The target was a type II toxin-antitoxin system RelE/ParE family toxin from Pseudomonadota, or possibly one domain of it.

Target sequence: MPSVIVTQSARADLVRLREFLLEHSTQAANRFGRTLADVLDALAVNPRLGRPVESVVGLHRLVIPFGAAGYVLHYRYITDADGLFVLTIRHSREQGD

Starting nanobody, numbered sequentially along the chain: QVQLVESGGGSVQAGGSLRLSCAASGSTSRISVRGWYRQAPGKQRELVAAIYNSGLALYADFVKGRFTISRDNAKNTVYLQMNSLKPEDTAVYYCKARVRLTPNRRNTVDYWGQGTQVTVSS

In silico complex, binder last:
């Protein structure tokens, strides 16, 4: 199983997303946390779960269902190092995926 | 500590549908995720779909919306509804359950069913 690393950029994304959810519902923010933990577990077990992005070696895109919309997670899987790096997490309706 | 029994496999023509079932018994309260894997002859076992206790369902890219994983917690059963089947889907399908032994997410054990054959003819 690869090491799953949440980058500093992805941590900043998580803080922003969690704070947005807290403004609307503590319950939604808690559910987001549980959902994210499950996603990271799934990536550790199945690092090629996301769709490959052909323009960048190792880059994958994973859609995370959540409520009526969802989130898009970009990660890079480096097979030589057996490492998986979560790069960004954006709401599915954010410009620029 | 956990037993998994698959059913619902069989032969079908391309374009057809099958519904796989996986009933869990034993010490099922600590199952964190259940999923379906498949293995065709000469190939590695690959994830098809998984469903977490949170309700999160995740699918391999090749599924392309054709399969749906679901669960019935009262019966300790997960299902895989497979529609628009293709000859490429021919494989032995295995149910897997991951059990968390402690609150630490890394302390887990996996249980597998015996597998059920799915054959899709052209």
């Amino acid at each position: 199983m690869p090491s799953v690393i949440v980058t500093q950029s992805a941590r900043a994304d998580l803080v922003r997303l969690r704070e947005f959810l807290l403004e609307h519902s503590t319950q939604a923010a808690n559910r987001f946390g549980r959902t994210l933990a499950d996603v990271l577990d799934a990536l550790a077990v199945n690092p090629r779960l996301g769709r490959p992005v052909e323009s960048v070696v190792g880059l994958h895109r994973l859609v995370i269902p959540f409520g009526a919309a969802g989130y898009v997670l970009h990660y890079r899987y480096i097979t030589d190092a057996d490492g998986l790096f979560v790069l960004t997490i954006r709401h599915s309706r954010e410009q620029g995926d | 500590q956990v037993q998994l029994v698959e059913s619902g496999g069989g032969s079908v023509q391309a374009g057809g549908s099958l519904r796989l079932s996986c009933a869990a018994s034993g010490s099922t309260s600590r199952i964190s995720v259940r999923g379906w894997y498949r293995q065709a002859p000469g190939k590695q076992r690959e994830l098809v779909a998984a469903i977490y206790n949170s309700g999160l369902a995740l699918y391999a890219d090749f599924v392309k919306g054709r399969f749906t994983i679901s669960r019935d917690n009262a019966k300790n059963t997960v299902y895989l509804q497979m529609n628009s089947l293709k000859p490429e889907d021919t494989a032995v399908y295995y149910c897997k359950a991951r059990v968390r032994l402690t609150p630490n997410r890394r302390n887990t054990v996996d249980y597998w069913g015996q597998g059920t054959q799915v054959t899709v003819s052209s």

All structures and outcomes here came from computer modelling, and none was measured in an experiment.

The first variant put histidine in place of Tyr52, in the binder's CDR2. The tyrosine lay against Asp38, Asp41 and Ala42 on a target helix, and hydrogen bonded to Asp41 and the backbone of Ala42. The modelled interface deteriorated sharply, and no reliable binding pose emerged. Histidine is aromatic and polar, but its shorter reach probably could not reproduce those contacts. The starting design remained the parent.

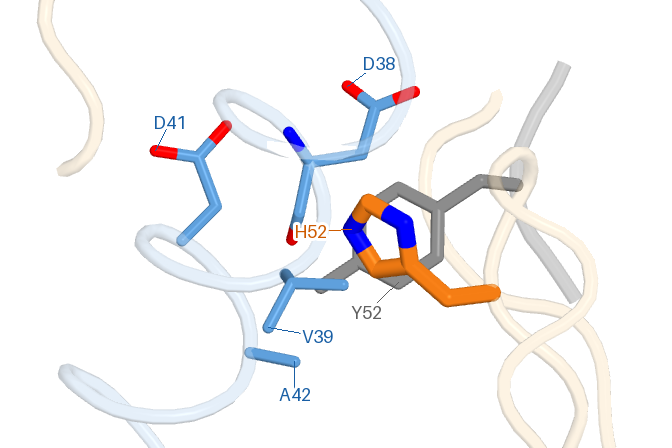
Histidine in place of Tyr52 near the target's Asp38, Asp41 and Ala42, with the old side chain gray, the new one orange and target residues blue. Dashes in these pictures mark polar contacts in a single prediction; only those that persist from model to model count as bonds in the text.

Next came glutamine in place of Tyr52, together with asparagine in place of Tyr59, a CDR2 residue that only grazed the target's Leu49. This variant ranked far worse and could not be placed on the target with confidence. Tyr52 had much more contact to lose, making it the likelier cause, although this pair alone could not show that.

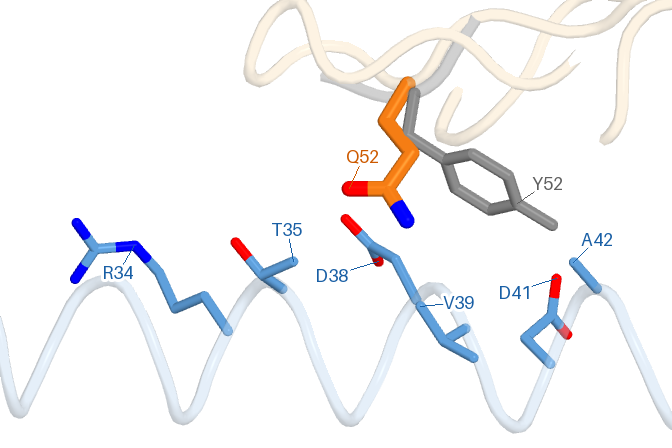
Glutamine in place of Tyr52, overlaid on the parent's pose beside the target's Asp38, Asp41 and Ala42.

Serine in place of Tyr52 was then combined with leucine in place of Arg98, a CDR3 residue that brushed the target's Asp41 and Val45. The pair was predicted to be strongly deleterious, leaving no dependable pose. Serine keeps a hydroxyl but holds it close to the backbone, with no ring to cover the helix. That could explain the loss, though the leucine may have contributed.

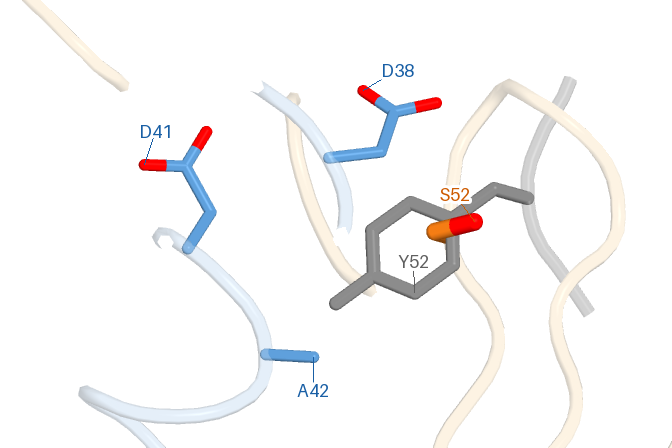
Serine in place of Tyr52, with the target's Asp38, Asp41 and Ala42.

Another variant had serine in place of Arg106, a CDR3 residue with no consistent target contact. The change was predicted to be neutral. Serine made no consistent contact either, so this parent apparently had little use for the long, charged side chain. The arginine stayed.

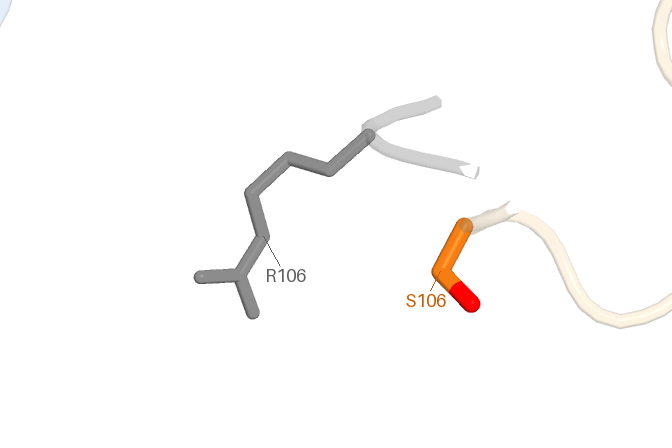
Serine in place of Arg106, with no target residue close enough to draw.

Phenylalanine in place of Tyr52 kept the ring that lay against the target's Asp38, Asp41 and Ala42 and removed only the hydroxyl. This was predicted to diminish binding greatly, and the model found no convincing pose. The hydroxyl therefore seemed important in this parent, plausibly because it hydrogen bonded to the helix and suited the acidic surroundings better than a bare ring.

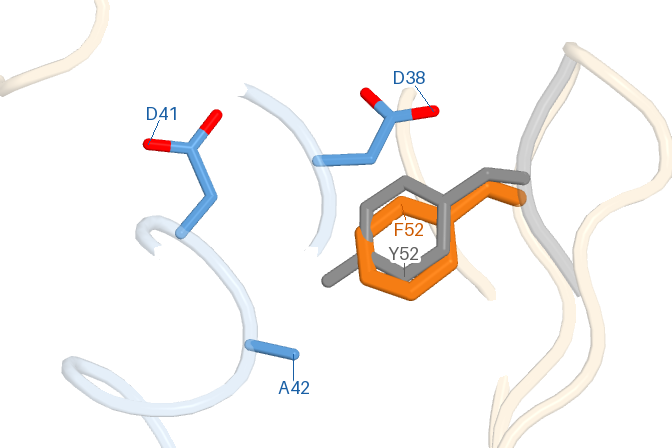
Phenylalanine in place of Tyr52, with the target's Asp38, Asp41 and Ala42.

In CDR3, alanine in place of Lys96 removed a side chain that had only glancing contact with the target's Val45. The variant ranked about level with the parent and was not carried forward. Alanine had no regular contact with the target, suggesting that the lysine's brush with Val45 had been worth little.

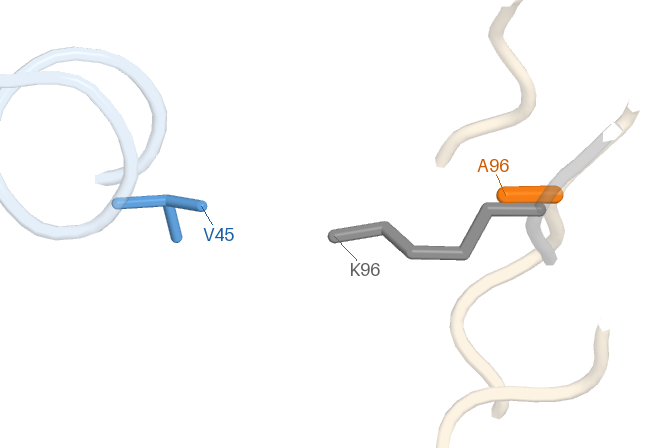
Alanine in place of Lys96, near the target's Val45.

Glutamine in place of Tyr52 was also tried alone, replacing the ring and hydroxyl that met the target's Asp38, Asp41 and Ala42. The modelled interface deteriorated severely, with no trustworthy pose. This change was thus enough to account for the earlier result with asparagine at binder position 59. A flexible amide can form hydrogen bonds, but probably lacked the shape needed here.

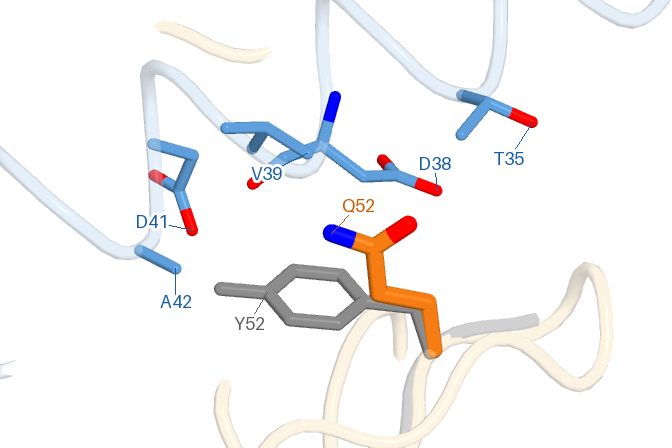
Glutamine in place of Tyr52, superimposed on the parent's pose near the target's Thr35, Asp38, Asp41 and Ala42.

The next variant carried methionine in place of Lys96 and glutamine in place of Arg98. Both old residues had lightly touched the target's Val45, and Arg98 had also grazed Asp41. The modelled interface improved, and this became the parent. Met96 made no lasting contact, while Gln98 still skimmed Val45. Elsewhere, the binder's Arg105 gained packing against the target's Asp41, and Tyr52 lost its packing there along with its hydrogen bonds to Asp41 and the Ala42 backbone.

Removing these positive charges may have let the loops settle differently, but neither change could be credited separately. The result also showed that those particular Tyr52 hydrogen bonds were not required in every modelled arrangement.

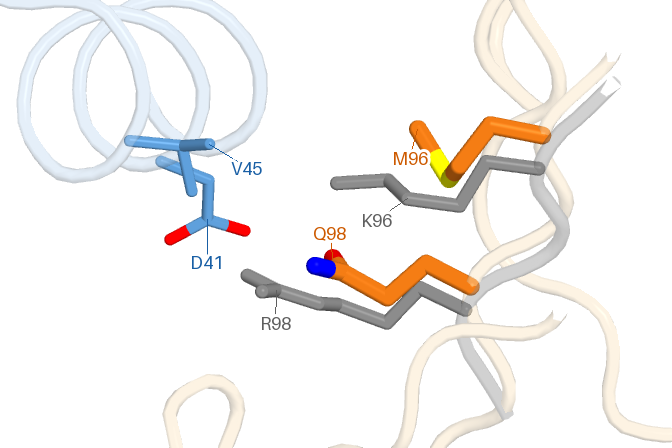
Methionine in place of Lys96 and glutamine in place of Arg98, with the target's Asp41 and Val45.

On this parent, serine in place of Tyr52 was paired with serine in place of Arg106. The tyrosine now rested on the target's Asp38 and Ala42, and the arginine made faint contact with Met1, Pro2, Val4, Leu40, Asp41 and Ala44. The variant ranked far worse and gave no credible pose. Losing the tyrosine was the obvious suspect, but Arg106 now reached the target, so its earlier neutral result might no longer have applied.

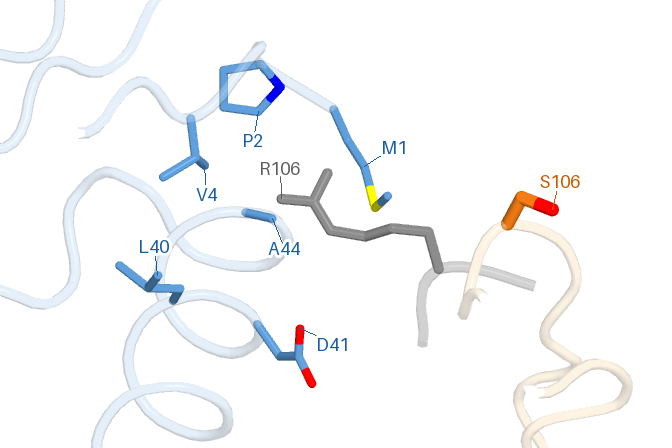
Serine in place of Arg106, overlaid on the parent's pose with the target's Met1, Pro2, Val4, Leu40, Asp41 and Ala44.

Valine in place of Leu56 shortened a CDR2 side chain that sat against the target's Thr35, Asp38 and Val39. The change was predicted to boost binding and was carried forward. Val56 packed only on Thr35, but the binder's nearby Ser54 gained packing against the target's Arg34 and a hydrogen bond from its own backbone to Asp38. The smaller residue may have let the loop sit more snugly on the helix, trading some hydrophobic contact for a well-placed polar one.

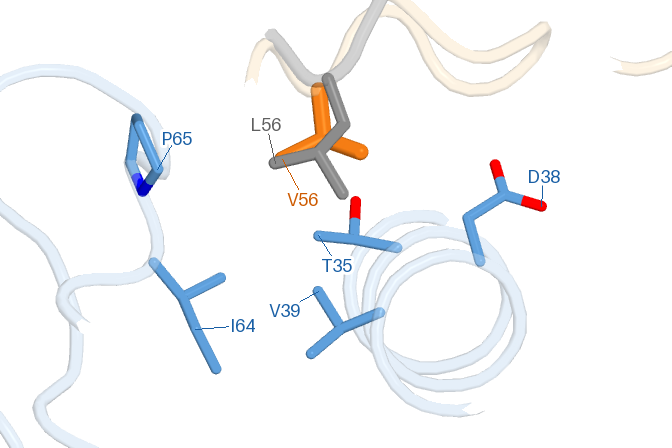
Valine in place of Leu56, with the target's Thr35, Asp38, Val39, Ile64 and Pro65.

Serine in place of Arg105 came next. This CDR3 arginine lay along the target's Ala37 and Asp41 and formed salt bridges with Asp38 and Asp41. The substitution was predicted to be highly deleterious, and the complex had no well-defined pose. Those aspartates lie about a helical turn apart, where a long, positively charged side chain can engage both. Serine offered neither the reach nor the charge, which probably explained the loss.

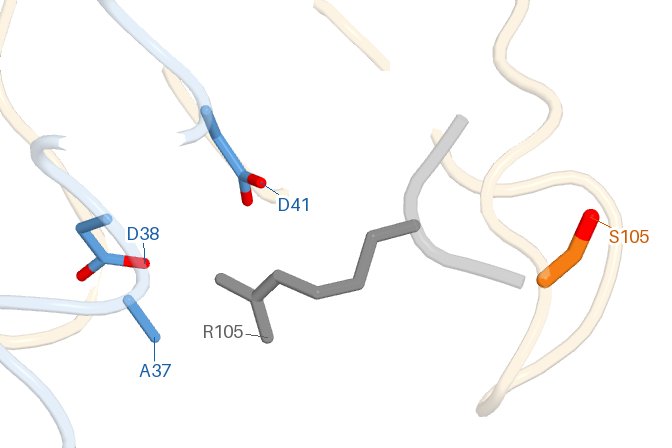
Serine in place of Arg105, laid over the parent's pose beside the target's Ala37, Asp38 and Asp41.

Glutamine in place of Tyr52 was tested on the current parent, where the ring packed against the target's Asp38 and Ala42. It ranked far worse, again without a reliable pose. Since the tyrosine's original hydrogen bonds were already absent, this suggested that the ring's fit against the helix mattered in its own right.

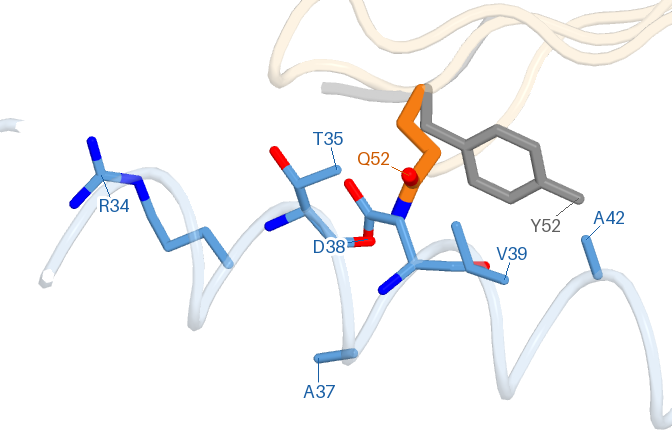
Glutamine in place of Tyr52, overlaid on the parent's pose near the target's Arg34, Asp38 and Ala42.

Another CDR2 variant put lysine in place of Ser54. The serine nestled against the target's Arg34 and hydrogen bonded to Asp38 through both its side chain and its backbone. The modelled interface deteriorated drastically, and the binder's placement became uncertain. Lysine might seem a natural partner for aspartate, but it was probably too long for this close approach, and its charge may have been repelled by Arg34.

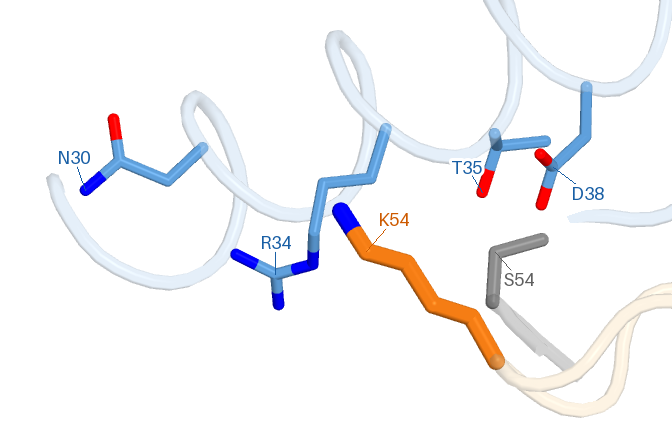
Lysine in place of Ser54, superimposed on the parent's pose with the target's Asn30, Arg34, Thr35 and Asp38.

Arginine in place of Tyr52 was then tried with isoleucine in place of Leu58, also in CDR2. The tyrosine covered the target's Asp38 and Ala42, while the leucine made hydrophobic contact with Val39 and Leu49. Together the changes were predicted to diminish binding severely, and no convincing pose remained. Given the other results at position 52, a charge complementary to the aspartates probably could not make up for the missing ring. The isoleucine's own effect was unresolved.

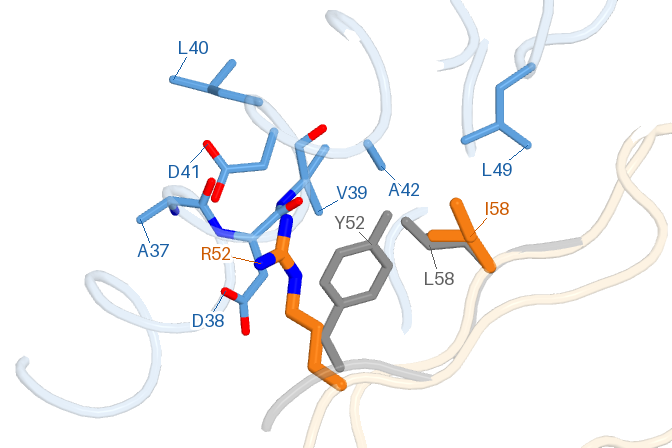
Arginine in place of Tyr52 and isoleucine in place of Leu58, laid over the parent's pose near the target's Asp38, Val39, Ala42 and Leu49.

Tyrosine in place of Arg106 altered a CDR3 residue that by now packed against the target's Met1. The variant ranked far worse, with no dependable pose. That contact alone hardly explained so large a drop. Serine had been tolerated here in the starting design, so either the rigid ring was hard to accommodate or the arginine had become more useful as the interface shifted.

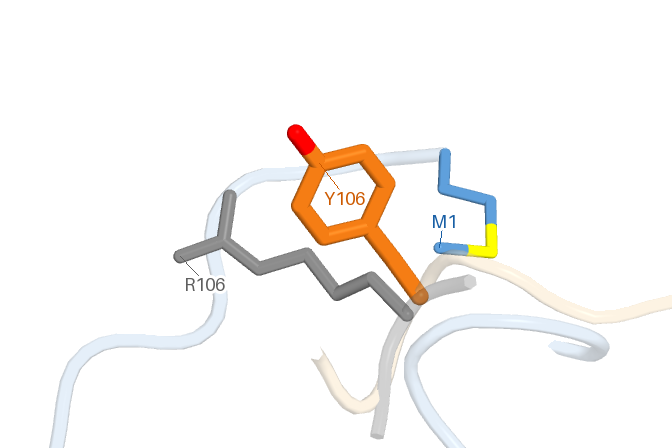
Tyrosine in place of Arg106, overlaid on the parent's pose beside the target's Met1.

Tyrosine in place of Val56 enlarged the side chain that rested on the target's Thr35. This was predicted to be deleterious, though less dramatically, and the valine stayed. Tyr56 packed on Val39 instead. In the binder's framework, Leu47 lost its contact with the target's Asn46, and Lys64 no longer sat close to the like-charged Arg51. The ring probably shifted the whole binder, at a cost that easing this repulsion did not repay. That fitted the earlier preference for valine over the larger leucine.

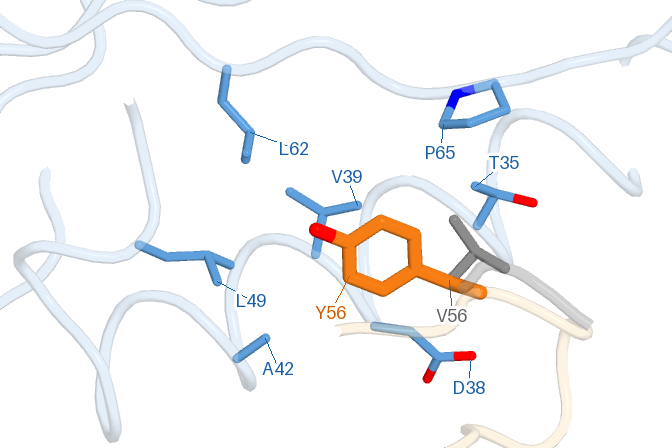
Tyrosine in place of Val56, with target residues including Thr35, Asp38, Val39 and Leu49.

In CDR3, tyrosine in place of Arg100 replaced a residue that made only marginal contact with the target's Asp41. The modelled interface deteriorated greatly, and no pose could be trusted. So light a contact did not account for the result. The arginine may have supported the loop's shape or added attraction to the acidic helix from a distance.

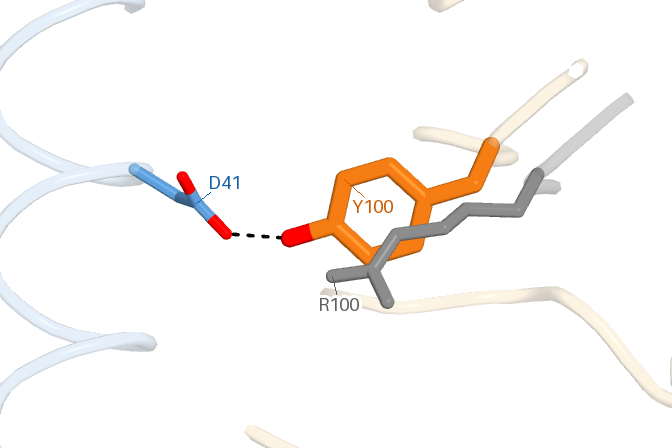
Tyrosine in place of Arg100, superimposed on the parent's pose near the target's Asp41.

Alanine in place of Val33 trimmed a CDR1 residue that had no persistent contact with the target. The change was predicted to be beneficial and was kept. Ala33 made no persistent contact either, so direct interactions did not explain the gain. A smaller side chain may have given the neighbouring loops room to settle.

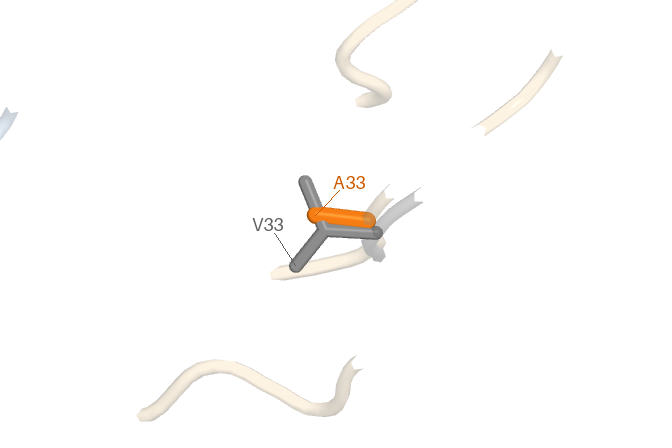
Alanine in place of Val33, with no target residue near enough to show.

That variant was the best overall, carrying Ala33, Val56, Met96 and Gln98. It ranked far better than the starting design, and its interface was predicted with confidence.

Final sequence: QVQLVESGGGSVQAGGSLRLSCAASGSTSRISARGWYRQAPGKQRELVAAIYNSGVALYADFVKGRFTISRDNAKNTVYLQMNSLKPEDTAVYYCMAQVRLTPNRRNTVDYWGQGTQVTVSS

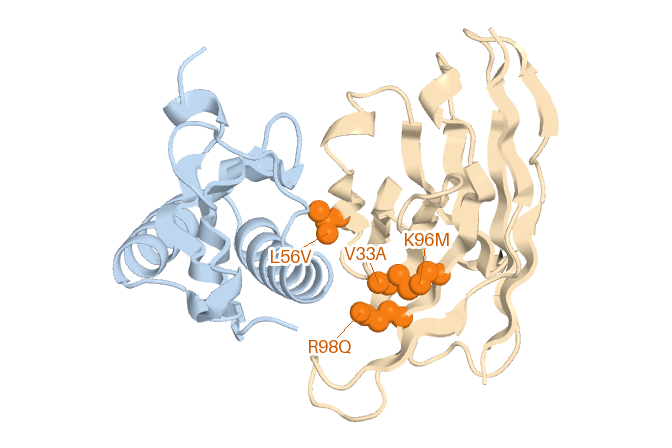
The final complex, with the target pale blue, the binder pale orange and the side chains that differ from the start as orange spheres.

Taken together, the predictions favored a binder fitted closely to the target helix running from Arg34 to Val45, especially around Asp38 and Asp41. In CDR2, they favored tyrosine at 52 against the target's Asp38 and Ala42, a small hydrogen-bonding serine at 54 beside Arg34 and Asp38, and a compact hydrophobic valine at 56 on Thr35. In CDR3, they favored arginine at 105, bridging both aspartates, with Arg106 also forming a salt bridge to Asp41 in the final model.

Around that core, the binder's Leu58 covered the target's Val39 and Leu49. Framework residues Tyr37 and Leu47 met the target's Asn46, by hydrogen bonding and packing respectively, and the binder's Asp61 lay against the target's Arg51. None of these was changed alone, so their individual importance remained unknown. Alanine at binder position 33 and the uncharged pair at 96 and 98 were favored despite making little or no contact.

The predictions argued against replacing the binder's Tyr52, even with phenylalanine, against shortening Arg105 to serine, and against lysine at 54 or tyrosine at 56, 100 or 106. Positive charge was favored where it could reach the target's aspartates without crowding the helix, and at the CDR2 tip the smaller side chains ranked better.